# Side-chain swaps in a nanobody against a TfoX C-terminal domain

The target was a TfoX C-terminal domain-containing protein from Actinomycota, and the sequence used may represent only one domain of it. The site lay mainly along a helix near its C-terminus, together with a neighbouring proline-rich loop.

Target sequence: MTAPDCAFGLTKLPNIGKQTAALLEAAGIATPAELRRVGSVDAAVRMAAVRPDDPPCRSMLSGLEGAIRGVRWHVIPQHQREALWREYQLRLAAQARQAGESPG

Starting nanobody (VHH): QVQLVESGGGLVQAGGSLRLSCAASRSTFNIAIMGWYRQAPGKQRELVADIFDDSLAEYADSVKGRFTIARDNAKNTAYLQMNSLKPEDTAVYYCNAFLIGGGLRWLWGQGTQVTVSS

Co-folded model of the target and the binder:
């Protein structure tokens, strides 16, 4: 078992457990400051690239945004969580078109 | 493997209506976006309408007010109601869908011909 070399910083954030922290680190995001700089949608897109078979779900994306804001995710208004989810879906869809999964 | 099954095309007179359907085969993955593109002879393929899994829809300007897209997430099926059809709507209509989970990929239907006679 490898030692968690930066997990304490990320796991101190609300909504962020050991599994999410490990996925963030695998995506090149090791600290709370880095997560805040990258933003929830961009972080989720990078995490999806690391784990395309099981990419971040709605709850994980809302959790990332909550972590950035310093709140539990459900405190974020539903319309804001839905807007983040749509942006994330659009980003994944655009990347998949660029990666050669073109319409046609 | 997920497949898109299209139906509802055909020949109709100007002013008429058609309803296209696109059903995704049995899938446990999230079908984030469903929609239609169309391609008329000699023209580039263009977006007609798409709809997100929360039912937010987008339309090309040329079809706003005449076409309505809807989806039934329980059936993984999208519908395109095309009213007030014009000869310039004549094209092959391709259903597409974006899947999240088990990979991140776009799927395309085989296309269905819509012909609007004047």
């Amino acid at each position: 078992m490898t030692a968690p070399d930066c997990a304490f910083g990320l796991t101190k954030l609300p909504n962020i457990g050991k599994q999410t922290a490990a996925l963030l680190e695998a995506a090149g995001i090791a600290t709370p400051a880095e997560l805040r700089r990258v933003g929830s949608v961009d972080a989720a897109v990078r995490m999806a690239a690391v784990r395309p078979d099981d990419p971040p779900c709605r709850s994980m994306l809302s959790g990332l945004e909550g972590a950035i804001r310093g709140v539990r995710w459900h405190v974020i208004p539903q319309h804001q969580r839905e807007a983040l989810w749509r942006e994330y879906q659009l980003r994944l869809a655009a990347q998949a078109r660029q990666a050669g999964e073109s319409p046609g | 493997q997920v497949q898109l099954v299209e139906s509802g095309g055909g020949l109709v007179q100007a002013g008429g209506s058609l309803r296209l359907s696109c059903a995704a085969s049995r899938s446990t993955f999230n079908i984030a976006i469903m929609g239609w593109y169309r391609q008329a002879p000699g023209k580039q393929r263009e977006l007609v309408a798409d709809i997100f899994d929360d039912s937010l829809a987008e339309y090309a300007d040329s079809v706003k007010g005449r076409f309505t897209i809807a989806r039934d997430n329980a059936k993984n099926t999208a519908y395109l109601q095309m009213n007030s059809l014009k000869p310039e709507d004549t094209a092959v209509y391709y259903c597409n869908a974006f899947l999240i989970g088990g990979g991140l990929r776009w799927l395309w239907g085989q296309g269905t011909q819509v012909t609007v006679s004047s």

Nothing was measured in the laboratory: all structures were computed, and each effect was judged from the modelled interface. A script chose the swaps and applied them to the best design so far, termed the parent. Residues are numbered sequentially along each chain, without an antibody numbering scheme.

## A32G

Relative to the starting nanobody, A32G was predicted to bind better, and this design became the parent. In CDR1, Ala32 had rested against target Gln89, which glycine only grazed. However, the backbone of binder Ile33 gained a hydrogen bond to Gln89, and binder Ile100 and Leu104 settled against target Trp85 and Pro55, respectively. Binder Gly103 lost its backbone hydrogen bond to target Asp53. Removing the methyl group may have let the binder sit more snugly on the helix.

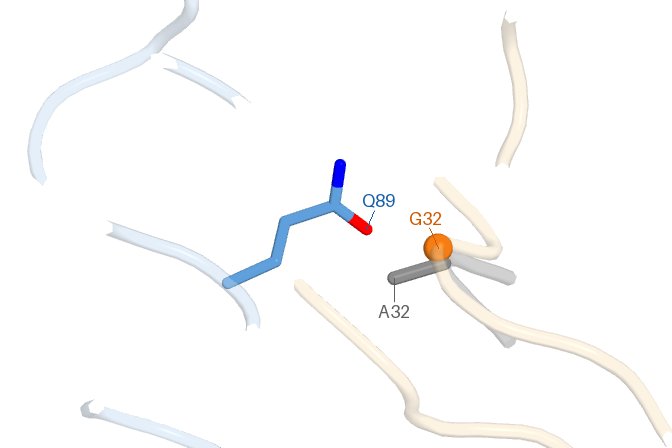
A32G is shown beside target Gln89, with the old side chain in gray, the new one in orange and target residues in blue. These views use one predicted model apiece and draw its polar contacts as dashes; the discussion ignores those that don't recur across predictions.

## I100V, G101R and G103N

Taken together, I100V, G101R and G103N appeared in the model to disfavor binding strongly. In CDR3, Ile100 had lain against target Trp85 and Gln89, which the shorter valine scarcely reached. Binder Arg101 gained a salt bridge to target Asp54, while Asn103 remained peripheral. The lost packing may have outweighed the new charge pair, although the swaps were not tested separately.

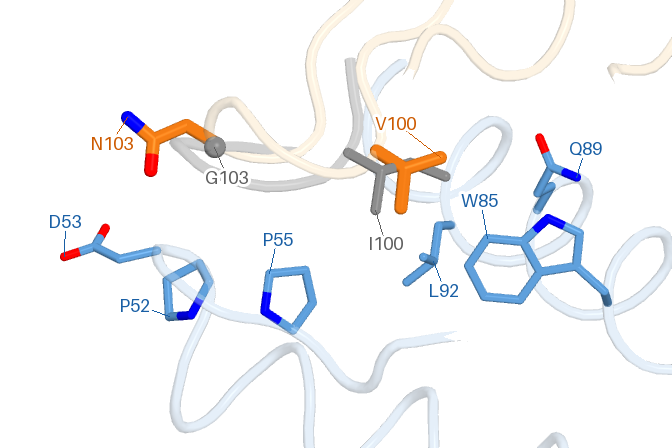
I100V and G103N are shown with target Pro52, Asp53, Pro55, Trp85 and Gln89.

## F52P

As for F52P, the nanobody ended up with far weaker predicted binding. The ring of CDR2 Phe52 had covered target Arg86 and Leu90, whereas proline made no lasting contact. Binder Asp54 also lost its salt bridge to Arg86, and binder Leu56 its packing there. This suggested that the ring supported the whole CDR2 patch, or that proline distorted the backbone carrying it.

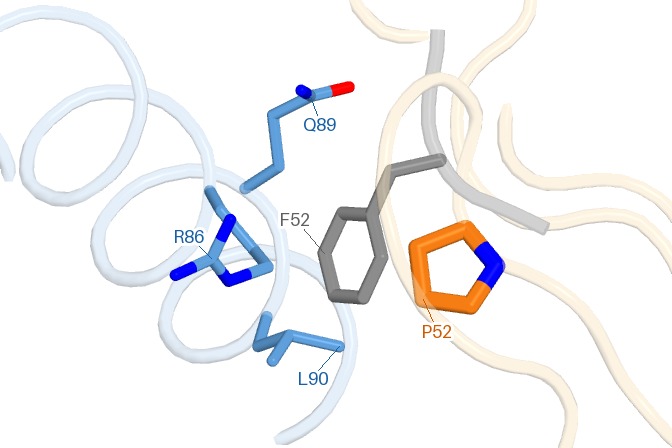
F52P is shown with target Arg86, Gln89 and Leu90.

## G32D, F98Y, I100M and R105Y

Relative to the parent, the design with G32D, F98Y, I100M and R105Y was expected to bind far worse. Binder Phe98 had covered target Leu92, Ala93 and Ala96, and binder Ile100 had met target Trp85 and Gln89, while Gly32 and Arg105 made only glancing contact. The new complex could not be modelled reliably, so crowding at position 32 or a hydroxyl on the nonpolar patch remained conjectures.

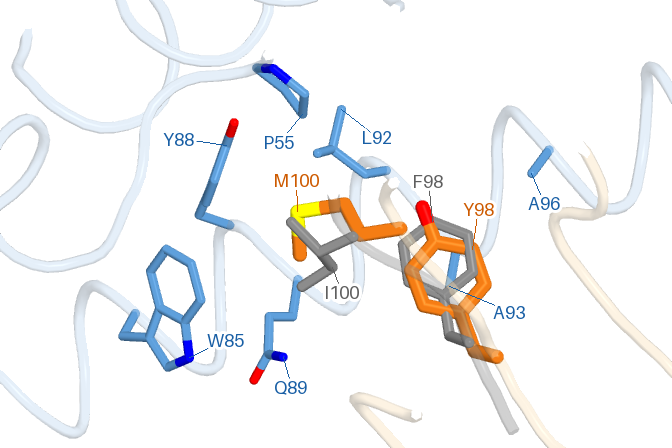
I100M and F98Y are shown with target Trp85, Gln89, Leu92, Ala93 and Ala96.

## I33Y, D53R and L104M

As a set, I33Y, D53R and L104M appeared to weaken predicted binding greatly, and no dependable arrangement emerged. In the parent, Ile33 had touched target Gln89 and Leu90, and Leu104 target Pro52, Pro55 and Leu92. Binder Asp53 had paired with target Arg58 and hydrogen-bonded to Trp85 and Gln89. An arginine in its place would face a like charge, one plausible cause of the decline.

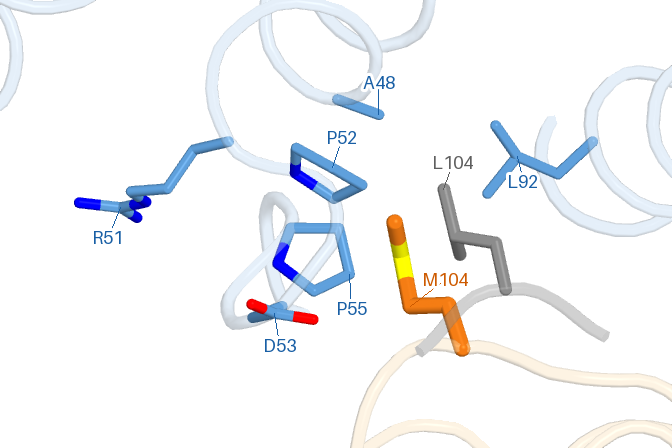
L104M is laid onto the parent's pose, near target Pro52, Pro55 and Leu92.

## L56H, F98A and G103T

With L56H, F98A and G103T, computed binding ended up far worse, and the nanobody's position was uncertain. Binder Leu56 had leaned on target Arg86, and binder Gly103 had skirted the target loop. Alanine at position 98 would probably leave target Leu92, Ala93 and Ala96 largely uncovered, but its share of the loss was not isolated.

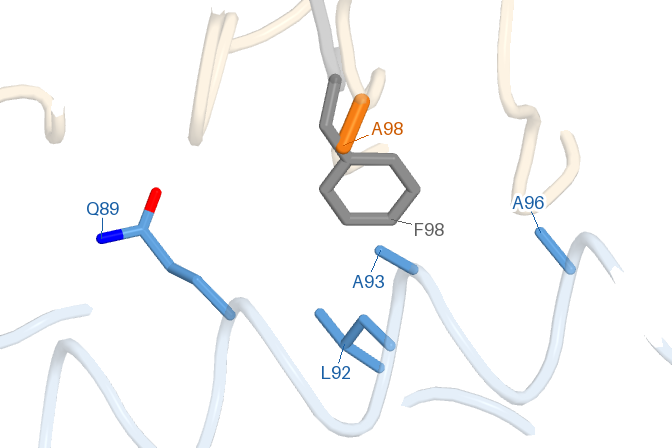
F98A is shown with target Gln89, Leu92, Ala93 and Ala96.

## I33L, F52A and G102K

Compared with the parent, I33L, F52A and G102K gave much poorer predicted binding, with no trustworthy placement. Leucine preserved the hydrophobic character of binder position 33, but alanine removed the ring that had met target Arg86 and Leu90. Lysine may also have disturbed the backbone hydrogen bond between binder Gly102 and target Asp53, since glycine permits turns that other residues adopt poorly.

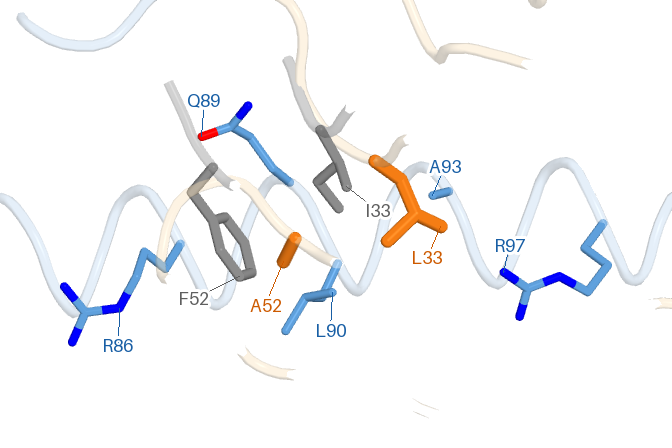
I33L and F52A are shown with target Arg86, Gln89, Leu90 and Ala93.

## F52I, L56Y, F98W and I100P

In combination, F52I, L56Y, F98W and I100P were computed to disfavor binding heavily. All replaced packing residues: Phe52 and Leu56 around target Arg86, Phe98 over target Leu92 and Ala93, and Ile100 against target Trp85. The model found no convincing fit, suggesting that hydrophobic character was insufficient without suitable shape.

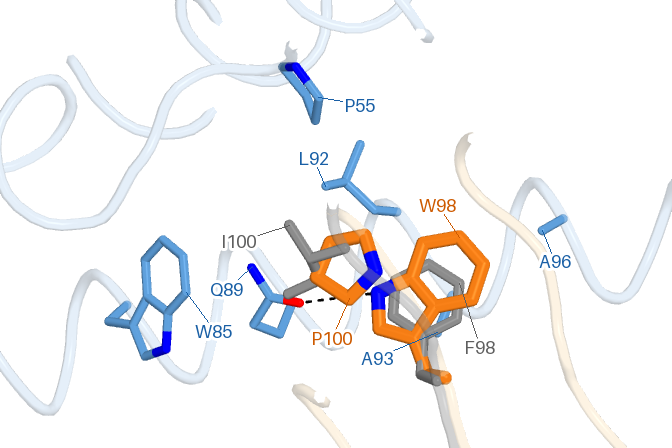
F98W and I100P are shown with target Trp85, Gln89, Leu92 and Ala93.

## F52Y, D54E, F98P and G103L

As for F52Y, D54E, F98P and G103L, predicted binding ended up far weaker, and the new contacts could not be assigned. The CDR2 swaps conserved the ring and the acid that had engaged target Arg86. In CDR3, leucine added bulk beside the target loop, while proline removed both the Phe98 ring and a backbone hydrogen-bond donor, making it a reasonable but unproven suspect.

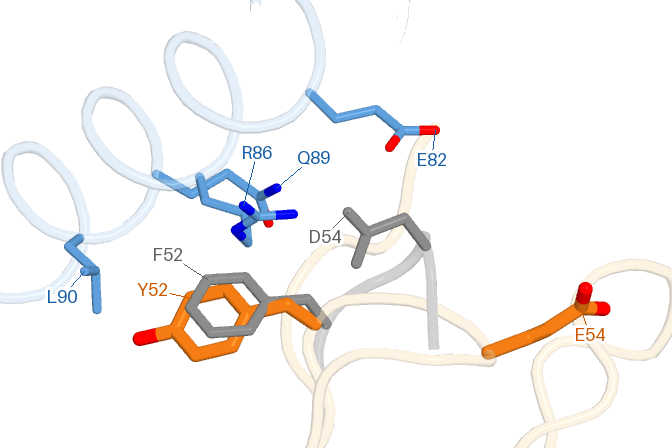
F52Y and D54E are laid onto the parent's pose, near target Glu82, Arg86, Gln89 and Leu90.

## D54E, I100Y, G101D and G103R

Relative to the parent, the design with D54E, I100Y, G101D and G103R was predicted to bind much worse. Binder Asp54 had bridged to target Arg86 while lying near target Glu82, a setting that might suit a longer acid poorly. The CDR3 swaps enlarged the residue against target Trp85 and put charges beside the target loop. The geometry was too uncertain to distinguish these effects.

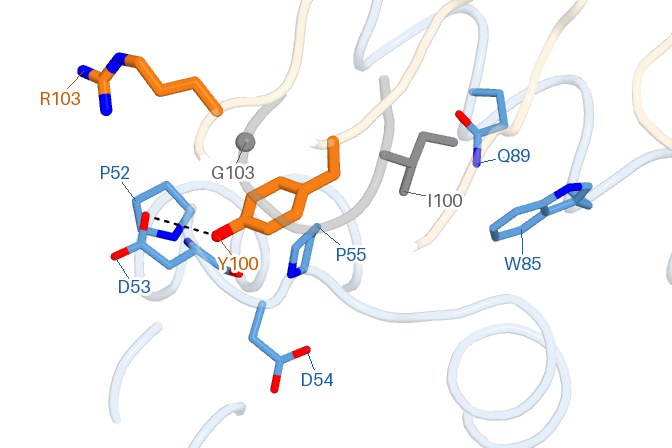
I100Y and G103R are shown with target Pro52, Asp53, Pro55, Trp85 and Gln89.

## D53K, D54R and G101D

Taken together, D53K, D54R and G101D appeared highly unfavorable to modelled binding, leaving the complex unresolved. Binder Asp53 and Asp54 had formed salt bridges with target Arg58 and Arg86, respectively, and reversing both charges probably turned attraction into repulsion. Binder Asp101 also introduced an acid near target Asp53.

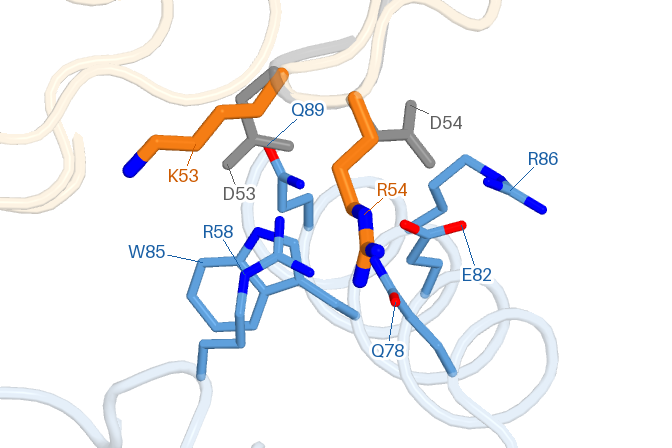
D53K and D54R are laid onto the parent's pose, near target Arg58, Glu82, Trp85 and Arg86.

## L104I

With L104I, the nanobody was predicted to bind about as well as before, so the parent was retained. Isoleucine at this CDR3 position met target Pro52, Pro55 and Leu92, just as leucine had. This nonpolar patch seemed indifferent to where the side chain branched.

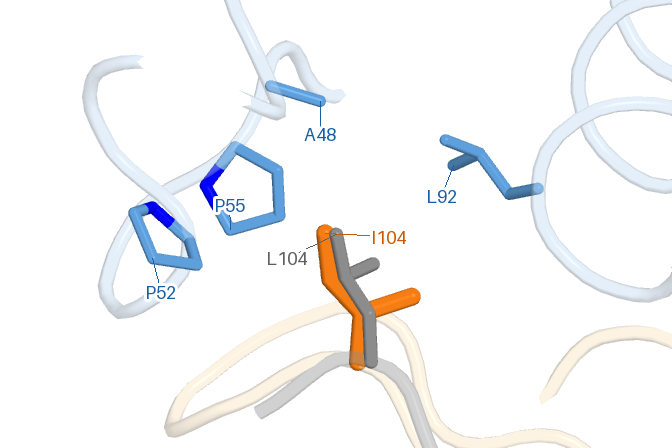
L104I is shown with target Ala48, Pro52, Pro55 and Leu92.

## L56H, G103Y and R105T

Against the parent, the design with L56H, G103Y and R105T was expected to bind worse. Binder His56 kept leucine's contact with target Arg86. At previously marginal CDR3 positions, Tyr103 lay against target Asp53 and Thr105 hydrogen-bonded to target Glu101. These added contacts did not explain the decline.

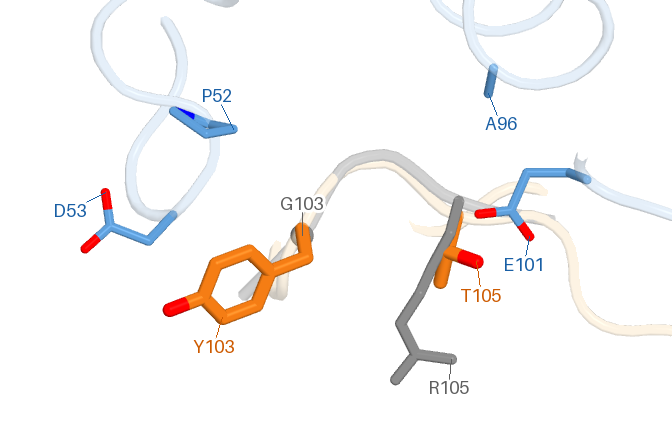
G103Y and R105T are shown with target Pro52, Asp53, Ala96 and Glu101.

## F52L, I100V, G102R and L104I

As a group, F52L, I100V, G102R and L104I sharply reduced predicted binding, and no reliable orientation was found. L104I alone had been neutral, which pointed toward the other swaps. These removed the ring over target Arg86 and Leu90, shortened the side chain on target Trp85, and replaced the glycine whose backbone had bonded to target Asp53.

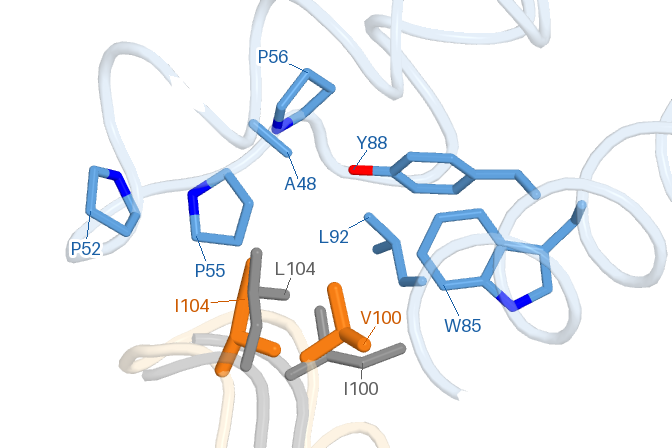
L104I and I100V are shown with target Pro52, Pro55, Trp85, Tyr88 and Leu92.

## I33L, D53E, G101Y and L104I

As for I33L, D53E, G101Y and L104I, the nanobody ended up with better predicted binding and became the parent. Where Gly101 had only brushed the target loop, Tyr101 packed against target Cys57 and Trp85 and hydrogen-bonded to the backbone of target Arg58. Binder Glu53 preserved the salt bridge to Arg58 and the hydrogen bonds to Trp85 and Gln89.

Binder Leu33 kept its backbone bond to target Gln89 but lost its side-chain packing. Binder Ile104 held target Pro55 and Leu92 but not Pro52, and binder Ile100 gained contact with Pro55 and Leu92. The tyrosine offered a plausible explanation, although no design isolated it.

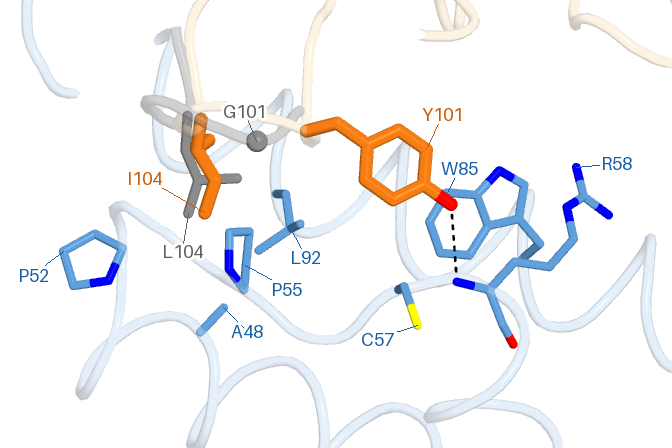
L104I and G101Y are shown with target Pro55, Cys57, Arg58, Trp85 and Leu92.

## F52H, F98I and Y101R

Relative to this new parent, F52H, F98I and Y101R gave far worse computed binding and an ill-defined complex. Histidine put a more polar ring where Phe52 had met target Arg86, Gln89 and Leu90, and isoleucine offered less surface to target Leu92 and Ala93. Arginine replaced the tyrosine with a positive charge near target Arg58. Any of these could have contributed.

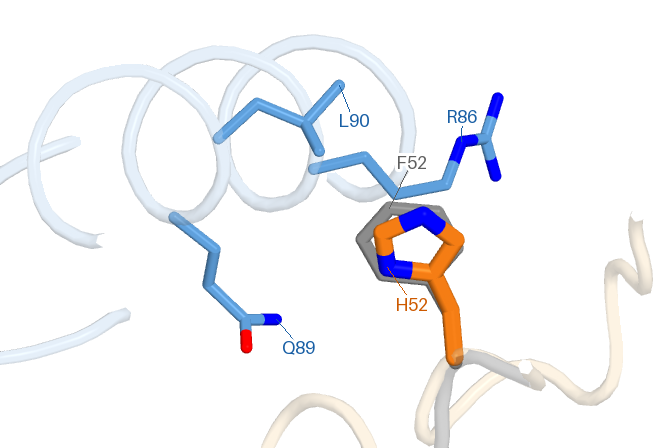
F52H is laid onto the parent's pose, near target Arg86, Gln89 and Leu90.

## N30S, L33I and N96G

Taken together, N30S, L33I and N96G appeared to favor binding in the model and were carried forward. The restored Ile33 packed against target Gln89 and Leu90, in place of leucine's backbone hydrogen bond. Binder positions 30 and 96 had no persistent target contact before or after, so any contribution from them was presumably indirect. Framework residues Tyr37 and Trp108 gained packing against target Arg97, while binder Phe52 lost its packing on Gln89 and binder Trp106 its hydrogen bond to the backbone of target Ala93.

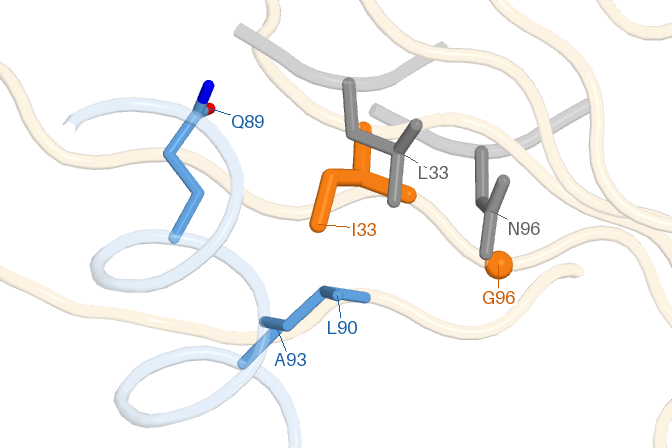
L33I and N96G are shown with target Gln89, Leu90 and Ala93.

## G32Q, F52L, F98L and R105L

With G32Q, F52L, F98L and R105L, predicted binding ended up worse, and the parent stood. Binder Gln32 pressed against target Gln89, and Leu52 met target Trp85, Arg86 and Gln89 but no longer Leu90. Binder Leu98 kept the ring's partners, and Leu105 stayed marginal.

Binder Asp50 and Asp54 gained salt bridges to target Arg86 and Arg58, respectively, and binder Ile33 regained its backbone bond to Gln89. However, Ile33 lost target Leu90, Tyr37 its packing on target Arg97, and Glu53 its bond to target Gln89. The new polar contacts apparently did not compensate.

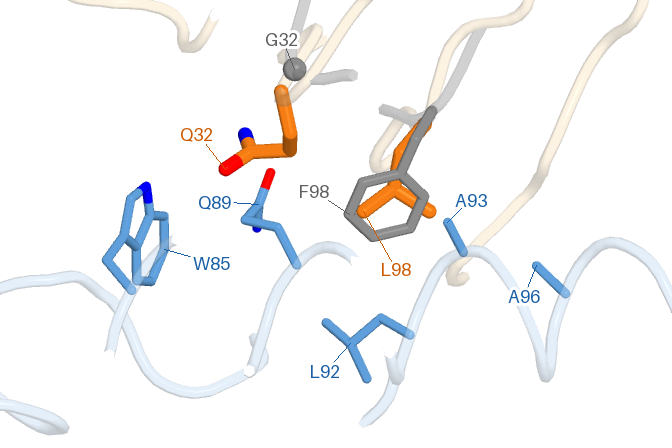
F98L and G32Q are shown with target Trp85, Gln89, Leu92 and Ala93.

## The resulting nanobody and its interface

The best design carried N30S, A32G, D53E, N96G, G101Y and L104I, and was predicted to bind far better than the start, with a confidently modelled interface.

Final sequence: QVQLVESGGGLVQAGGSLRLSCAASRSTFSIGIMGWYRQAPGKQRELVADIFEDSLAEYADSVKGRFTIARDNAKNTAYLQMNSLKPEDTAVYYCGAFLIYGGIRWLWGQGTQVTVSS

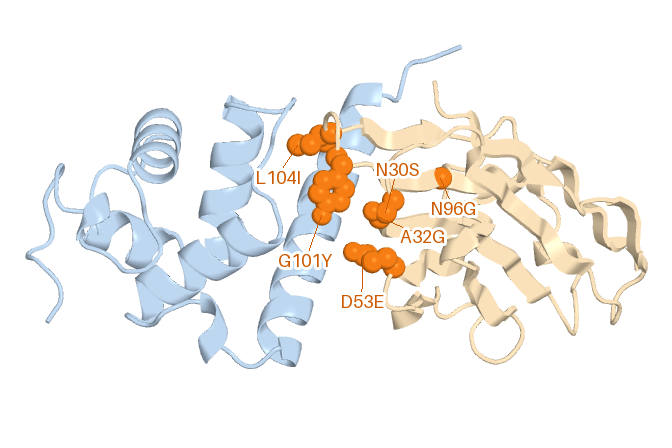
The whole final complex is shown with the target in pale blue, the binder in pale orange and side chains differing from the start as orange spheres.

The predictions favored close hydrophobic cover along the target helix. Binder Ile33 and Phe52 shared target Leu90, Phe52 and Leu56 lay against target Arg86, and Phe98 covered target Gln89, Leu92 and Ala93. Binder Tyr37, Trp106 and Trp108 supplied aromatic surfaces around target Arg97. Between helix and loop, isoleucine suited position 100, against target Pro55, Trp85 and Tyr88, and either leucine or isoleucine served at 104.

They also favored acids at binder positions 53 and 54, opposite target Arg58 and Arg86, and glycine at 32, the only swap shown to help by itself. Tyrosine at 101 belonged to an improved design, although its contacts were not among those of the final interface.

The clearest change to avoid was proline in place of binder Phe52. On the less direct evidence of combined swaps, the predictions also disfavored other replacements of Phe52, changes to Phe98, Ile100, Gly102 or Gly103, charged residues at 101, and positive charges in place of the CDR2 acids.